A protein surface rich in lysine and glycine poses an awkward chemical problem: a binder must accommodate flexible positive charges, cover the hydrocarbon stems beneath them, and replace the water around exposed backbone. The site considered here, on the hypervirulence associated protein TUDOR domain-containing protein, presented that mixture to an antibody Fv.

Target sequence: MSQQSQPELQEGEKVAWKFGAGKAVGHVDHKLTEPTKVGSRTYKASEENPKYLVQSDKSGGKAAHNPDKLEKLED

Starting antibody: VH: QVQLQESGPGLVKPSETLSLTCTVSGGSGGIVLYTWIRQPPGKGLEWIGYINPFGKTYYNPSLKSRVTISVDTSKSQFSLKLSSVTAADTAVYYCATQGGRDPTGYIGIDVWGHGTTVTVSS VL: DIQMTQSPSSVSASVGDRVTITCRASQGIYWFLAWYQQKPGKAPKLLIYAADNLQSGVPSRFSGSGSGTDFTLTISSLQPEDFATYYCQQDFDTLDTFGQGTKVEIK

The two are predicted to dock like this:
Amino acid sequence: MSQQSQPELQEGEKVAWKFGAGKAVGHVDHKLTEPTKVGSRTYKASEENPKYLVQSDKSGGKAAHNPDKLEKLED
Amino acid sequence: QVQLQESGPGLVKPSETLSLTCTVSGGSGGIVLYTWIRQPPGKGLEWIGYINPFGKTYYNPSLKSRVTISVDTSKSQFSLKLSSVTAADTAVYYCATQGGRDPTGYIGIDVWGHGTTVTVSS
Amino acid sequence: DIQMTQSPSSVSASVGDRVTITCRASQGIYWFLAWYQQKPGKAPKLLIYAADNLQSGVPSRFSGSGSGTDFTLTISSLQPEDFATYYCQQDFDTLDTFGQGTKVEIK
């Protein structure tokens, strides 16, 4: 069932986030719309509650976040 | 409890290459960046650069042409080479790490080595 | 290239005083700002990360605030052991920069 969505983050878009005791700047790898394993963790994403796979520009590490945890950066 | 120790020559001749090694002990889980910083006598801190566990480096633009940072995970070591040194490169050199429990994030420079003085002199 | 400017260069204060140190970035760095304390002959120690998060083991009299370009480190009641030089550092994006430092002297 299709729903009105917020403006979506695009692949390659520059974002910032806080997670636990850390912070990062990186870019969107792609949108996740189904349960997805990243490293040792499984992220529960769905079409109704998507997550975004992001890669940190400094560390090179990947994680998934809800869109409300990601701040789109200017530029 | 990560611990860091710098090693290398304390005296380097002008025009030669400064070479330092940092040995990481006490486990390396959660380290996301391996970092070098220096401090000339009586002056402030200067960020040199870092390397991540995948080998990607970023350097201070003012030093970039002379700096190489590398990591050898099999030896739990990372290193700094600074070529063509002058007296202006005399400083205390710190190795450091930045970590977090998340593979993407860092909290700042939370673990520092003891520092090693390098003097550039004839 | 992001420049970080600290002020004042030094401050002289009495035990119990509230001390504030400011740090200004030449462009917006969101919350990507850390504070360090360095005592003579020692490596720096992380105090605050992400502008306002207190590092474990740091006394609660230290606090950070600000976002964007203007940041403040506050020591709510200065203690004799707080004599040190304080540095801010931006760690936004991929290139990092330290401020020039602020020396805090206890009268």

Nothing here was measured; every structure and outcome was predicted. Residues are numbered sequentially along each chain, not by an antibody convention. Each variant was made from the template, meaning the best design up to that point.

## Variant 1

Replacing heavy-chain Ile107 with Arg left predicted binding essentially unchanged. Both side chains, in CDR-H3, rested against target Ala21, and the added charge found no partner. The starting design remained the template.

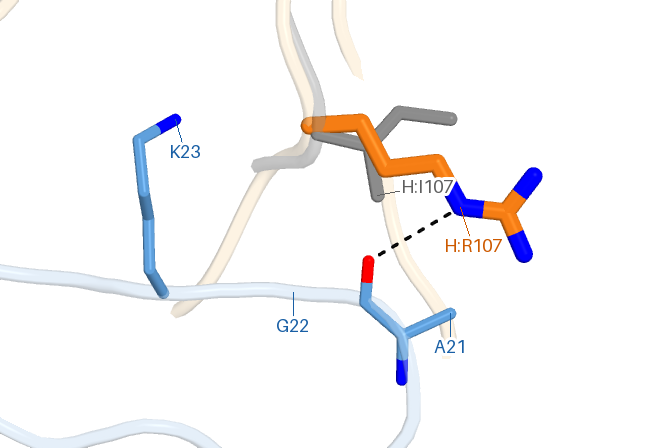
Heavy-chain Ile107 to Arg, with the old side chain gray, the new one orange, and target Ala21, Gly22 and Lys23 blue. In every panel, a dashed line is a polar contact in that particular model; some don't hold up in repeat predictions, and the text doesn't count them.

## Variant 2

Light-chain Thr94 to Val, in CDR-L3, was predicted to boost binding. Valine swapped a hydroxyl for a methyl and still lay against target Asp57. Neighboring light-chain Asp93 lost its salt bridge to target Lys14, but escaped the like charge of Asp57 and gained a backbone hydrogen bond to target Lys58. Heavy-chain Ile107 gained one to target Lys23. The benefit may therefore have been indirect. Val94 entered the template.

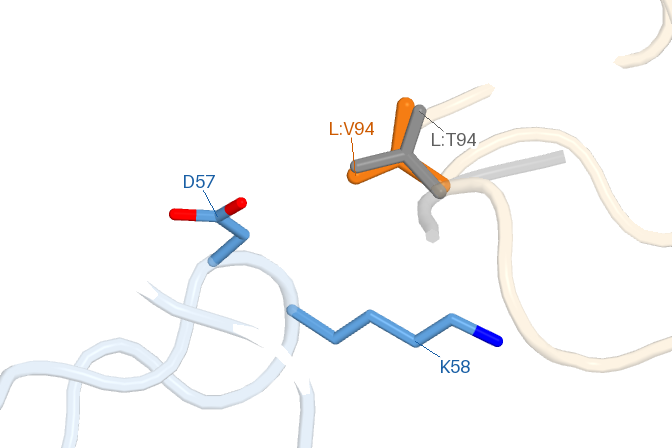
Light-chain Thr94 to Val beside target Asp57 and Lys58.

## Variant 3

Together, heavy-chain Asn52 to Glu and Thr104 to Tyr were strongly disfavored by the calculation. In CDR-H2, Asn52 had hydrogen-bonded to the backbone of target Lys58 and Ser59. In CDR-H3, Thr104 had bonded to target Trp17 while nestling against Gly61 through Ala63. The variant could not be placed reliably, so lost bonds and crowding were only plausible causes.

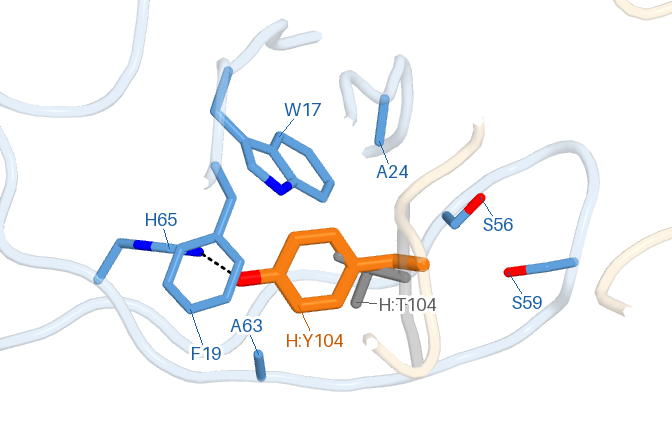
Heavy-chain Thr104 to Tyr among target residues including Trp17, Ser56, Ser59 and Ala63.

## Variant 4

Combining heavy-chain Arg101 to Glu and Gly105 to Ala with light-chain Trp31 to Tyr proved superior by the score. In CDR-H3, Arg101 had lacked a lasting contact, whereas Glu reached target Phe19 and Gly20 and hydrogen-bonded to the Ala21 backbone. Ala105 settled against target Gly22 and Lys23, where glycine had only grazed the surface. In CDR-L1, Tyr31 kept contact with target Lys18 and traded Ala16 and Glu71 for Lys23. Credit could not be divided, and all three joined the template.

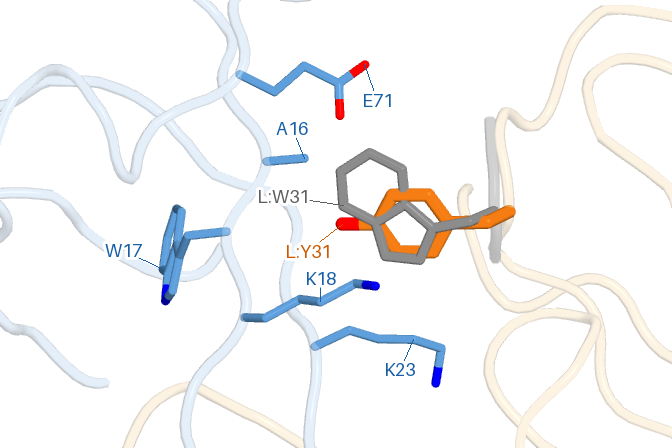
Light-chain Trp31 to Tyr with target Ala16, Trp17, Lys18, Lys23 and Glu71.

## Variant 5

Heavy-chain Pro53 to Arg, Phe54 to Ile and Ile107 to Arg made little difference to the score. Position 53 stayed at the fringe of target Ser59, while positions 54 and 107 still met target Gly60 and Ala21, respectively. Backbone hydrogen bonding grew at target Ser59 and shrank at Lys58. The template stood.

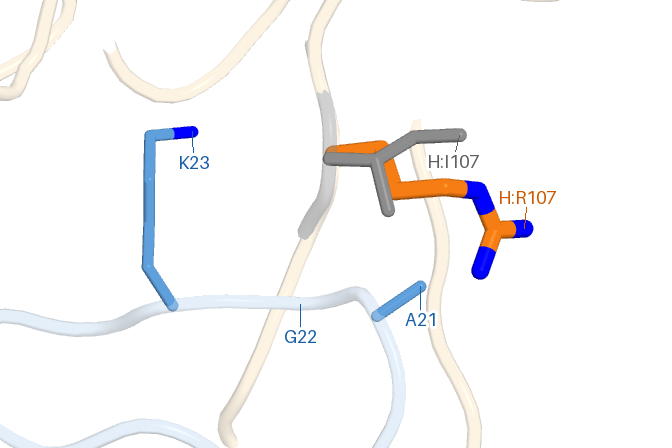
Heavy-chain Ile107 to Arg near target Ala21, Gly22 and Lys23.

## Variant 6

The calculation disfavored heavy-chain Pro103 to Val paired with light-chain Asp91 to Phe. Val103 preserved a backbone hydrogen bond to target Ser59 and added contact with Gly61. Phe91, however, forfeited a salt bridge to target Lys23 and a backbone bond to Lys58, and CDR-H3 also lost backbone bonds to Lys23. Depriving that lysine of partners was the likelier cost.

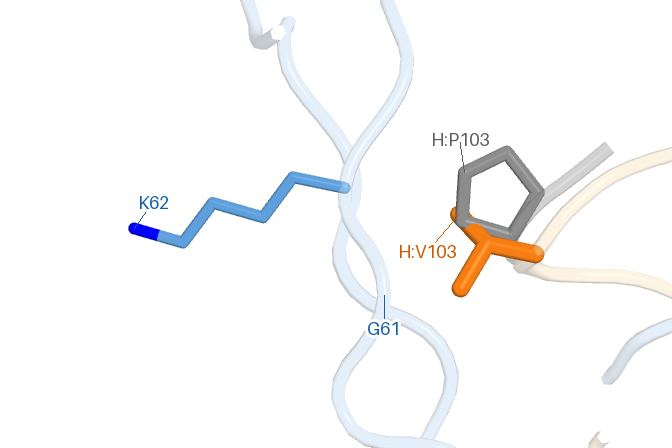
Heavy-chain Pro103 to Val beside target Gly61 and Lys62.

## Variant 7

With heavy-chain Ile107 to Arg and light-chain Phe92 to Tyr, predicted binding held level. Tyr92 retained the CDR-L3 contact with target Val25 and Leu73 and added a hydrogen bond to Lys14, while position 107 lost its backbone bond to target Lys23. Neither replacement was kept.

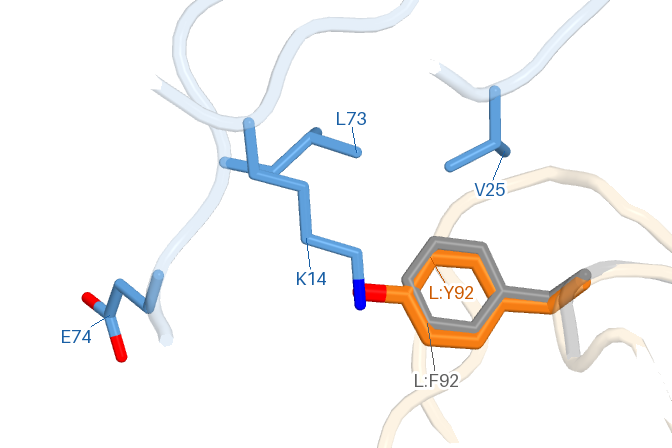
Light-chain Phe92 to Tyr with target Lys14, Val25, Leu73 and Glu74.

## Variant 8

Heavy-chain Asp102 to Ser and light-chain Tyr31 to Ser were predicted to diminish binding. Ser102 still touched target Phe19, but Ser31 was too short to cover target Lys18 and Lys23 as the ring had. Lys23 also lost its salt bridge with light-chain Asp91 and backbone bonds from CDR-H3, suggesting that the ring had helped position it.

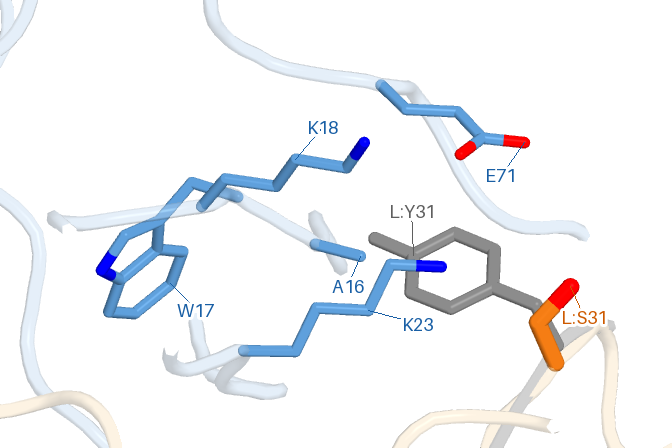
Light-chain Tyr31 to Ser near target residues including Lys18 and Lys23.

## Variant 9

Light-chain Val94 to Phe was inferior by the score. Either residue lay against target Asp57, so the contacts did not explain the decline. The ring may simply have been too bulky.

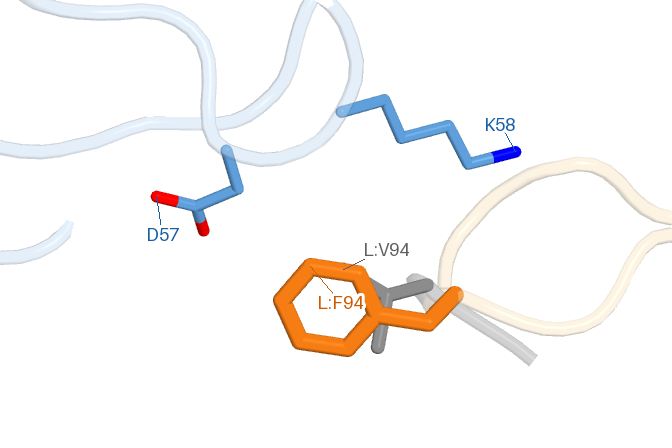
Light-chain Val94 to Phe beside target Asp57 and Lys58.

## Variant 10

Pairing heavy-chain Asn52 to Glu with light-chain Asp93 to Gly was predicted to diminish binding sharply. No dependable model of the complex emerged. Both original residues had hydrogen-bonded with target Lys58, so either replacement could have loosened the hold on that loop.

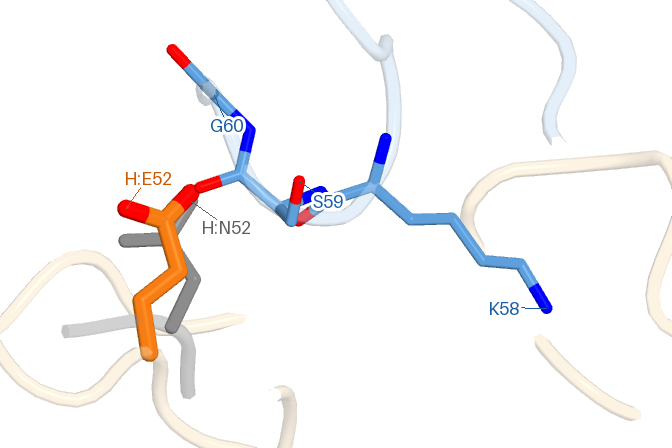
Heavy-chain Asn52 to Glu with target Lys58, Ser59 and Gly60.

## Variant 11

Heavy-chain Ile107 to Arg, now alone on the updated template, was neutral by the score. Contact with target Ala21 and the backbone bond to Lys23 both persisted, and the template kept Ile.

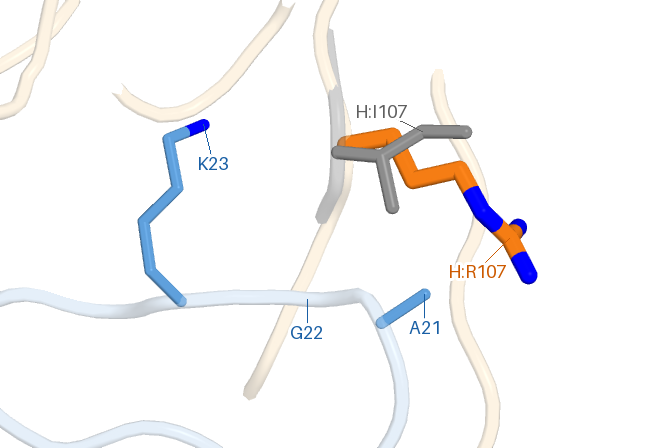
Heavy-chain Ile107 to Arg alongside target Ala21, Gly22 and Lys23.

## Variant 12

Heavy-chain Leu33 to Met plus Asn52 to Leu came out far inferior by the score. Met33 maintained the CDR-H1 contact with target Lys58. Leu52 still touched target Ser59 but, lacking an amide, could not bond to the Lys58 and Ser59 backbone. Contacts with target Gly60 and Phe19 also disappeared. Since leucine is close to asparagine in size, the missing polar group was the main suspect.

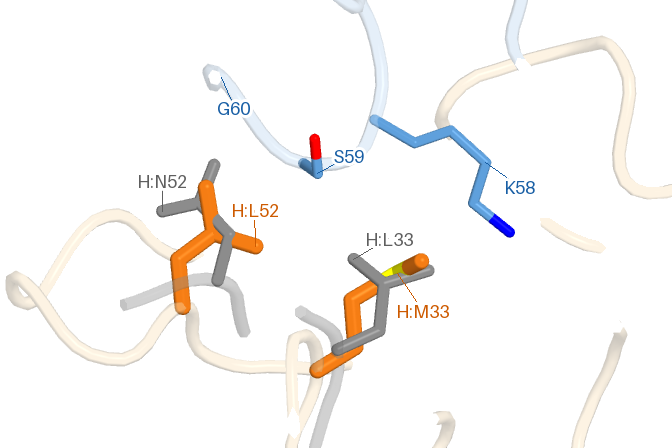
Heavy-chain Asn52 to Leu and Leu33 to Met with target Lys58, Ser59 and Gly60.

## Variant 13

Heavy-chain Ile107 to Trp with light-chain Ala50 to Glu was disfavored by the calculation. Glu50, in CDR-L2, gained a salt bridge to target Lys18, and Trp107 still met target Ala21. However, backbone bonds to target Lys23 and Lys58 were lost, as was the contact between light-chain Tyr49 and Ala21. These losses apparently outweighed the new charge pair and other gains.

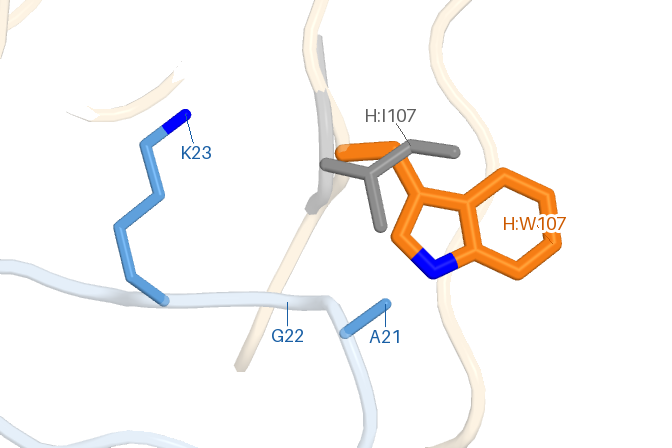
Heavy-chain Ile107 to Trp near target Ala21, Gly22 and Lys23.

## Variant 14

Heavy-chain Val32 to Leu and Ile107 to Arg were jointly favored by the calculation. Leu32, in CDR-H1, touched target Ser59 as valine had; Arg107 kept target Ala21 but lost the backbone bond to Lys23. Heavy-chain Ala105 and Tyr106 gained contact with target Phe19 and Ala24, respectively. Because Arg107 alone had been neutral on this template, Leu32 probably made the difference, by itself or in concert with it. Both were carried forward.

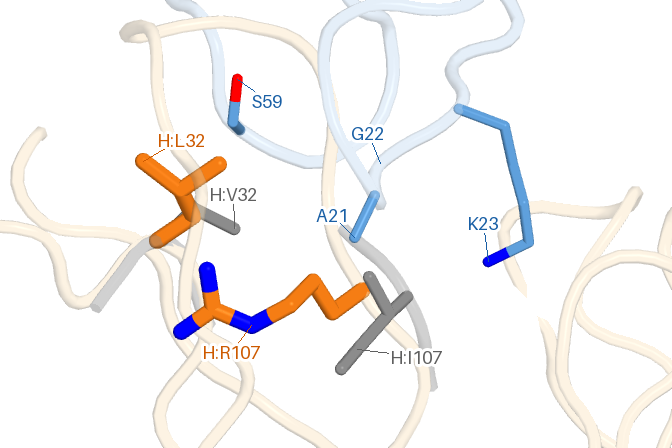
Heavy-chain Ile107 to Arg and Val32 to Leu with target Ala21, Gly22, Lys23 and Ser59.

## Variant 15

After light-chain Tyr49 to Val and Phe92 to Met, the score scarcely moved. Framework position 49 exchanged target Ala21 for Lys23, while Met92 lost target Leu73 and only brushed Val25. The contacts left it unclear why this cost so little. The template was unchanged.

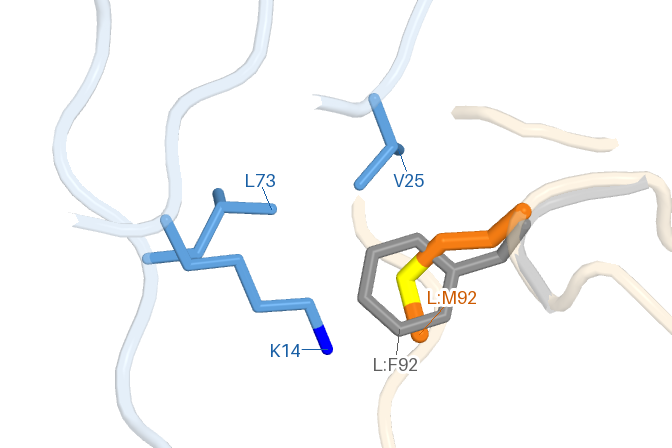
Light-chain Phe92 to Met with target Lys14, Val25 and Leu73.

## Variant 16

Heavy-chain Ala105 to Gly and Arg107 to Met, along with light-chain Phe92 to Tyr, were predicted to diminish binding greatly. Gly105 gave up close contact with target Phe19, Gly22 and Lys23, and adjacent heavy-chain Tyr106 no longer lay against target Lys23 and Ala24. Met107 restored a backbone bond to Lys23, and Tyr92 bonded to target Lys14. As Tyr92 had been tolerated earlier, suspicion fell on the missing methyl and glycine's flexibility, though this was not isolated.

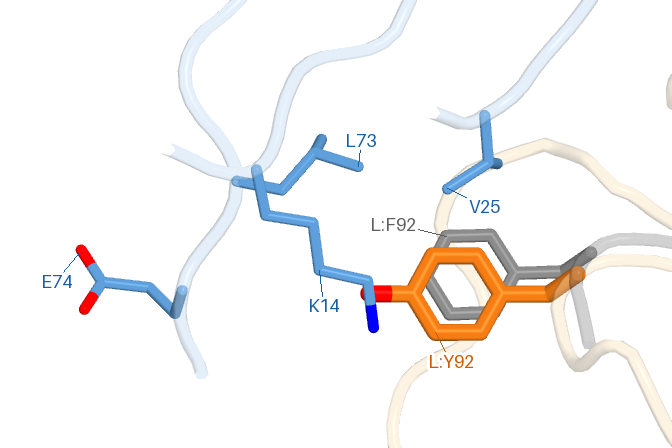
Light-chain Phe92 to Tyr near target Lys14, Val25, Leu73 and Glu74.

## Variant 17

Heavy-chain Phe54 to His was neither favored nor disfavored, and was not adopted. Histidine lost contact with target Gly60 and merely skimmed Ser59, suggesting that the phenyl ring had contributed little.

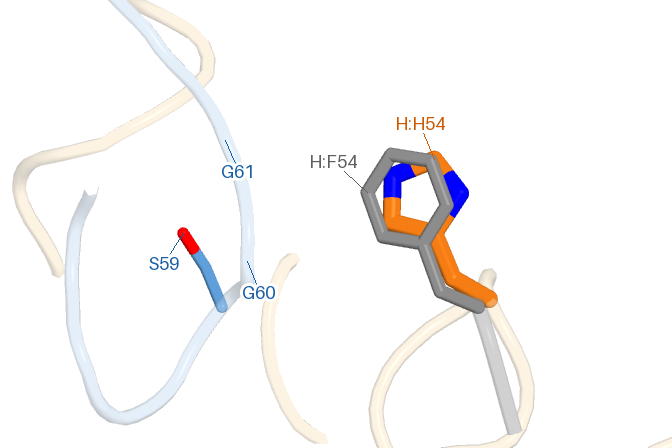
Heavy-chain Phe54 to His beside target Ser59, Gly60 and Gly61.

## The resulting design

Variant 14 was the best overall, far superior to the start by the score, with a confidently modelled interface. It carried heavy-chain Leu32, Glu101, Ala105 and Arg107, and light-chain Tyr31 and Val94.

Final antibody: VH: QVQLQESGPGLVKPSETLSLTCTVSGGSGGILLYTWIRQPPGKGLEWIGYINPFGKTYYNPSLKSRVTISVDTSKSQFSLKLSSVTAADTAVYYCATQGGEDPTAYRGIDVWGHGTTVTVSS VL: DIQMTQSPSSVSASVGDRVTITCRASQGIYYFLAWYQQKPGKAPKLLIYAADNLQSGVPSRFSGSGSGTDFTLTISSLQPEDFATYYCQQDFDVLDTFGQGTKVEIK

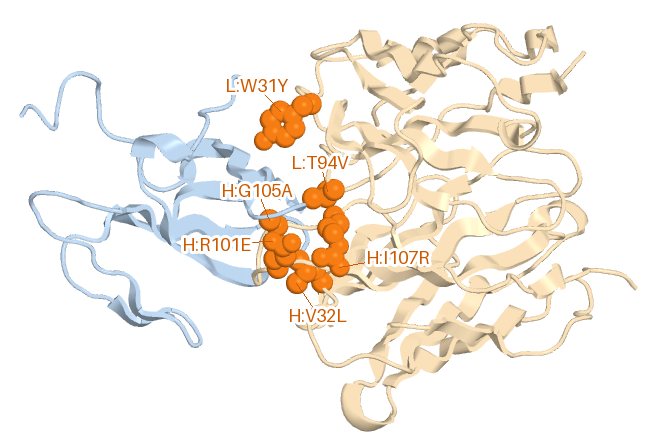
The whole final complex, with the target pale blue, the antibody pale orange, and side chains that differ from the start as orange spheres.

The predictions favored a binder that held two regions of the target. At the loop around target Lys58 and Ser59, they favored a small amide at heavy-chain 52 to bond with the backbone. Every variant that replaced it fared far worse, although each carried a second replacement. Nearby, they favored leucine at heavy-chain 32 and a compact, nonpolar valine at light-chain 94, while light-chain Asp96 supplied the countercharge to Lys58.

Along the stretch from target Trp17 to Val25, the favored designs combined a close-fitting heavy-chain Glu101, Thr104, Ala105 and Tyr106 with an aromatic ring at light-chain 31 and an acid at light-chain 91, the last two attending to target Lys23. Most of these preferences were inferred from grouped replacements or contacts alone. Heavy-chain 54 and light-chain 92 appeared more forgiving, and heavy-chain 107 accepted Ile or Arg.

The calculations argued against bulky rings at light-chain 91 and 94 or heavy-chain 104, against trimming light-chain 31 or heavy-chain 105, and against buying a new salt bridge at the price of existing backbone hydrogen bonds.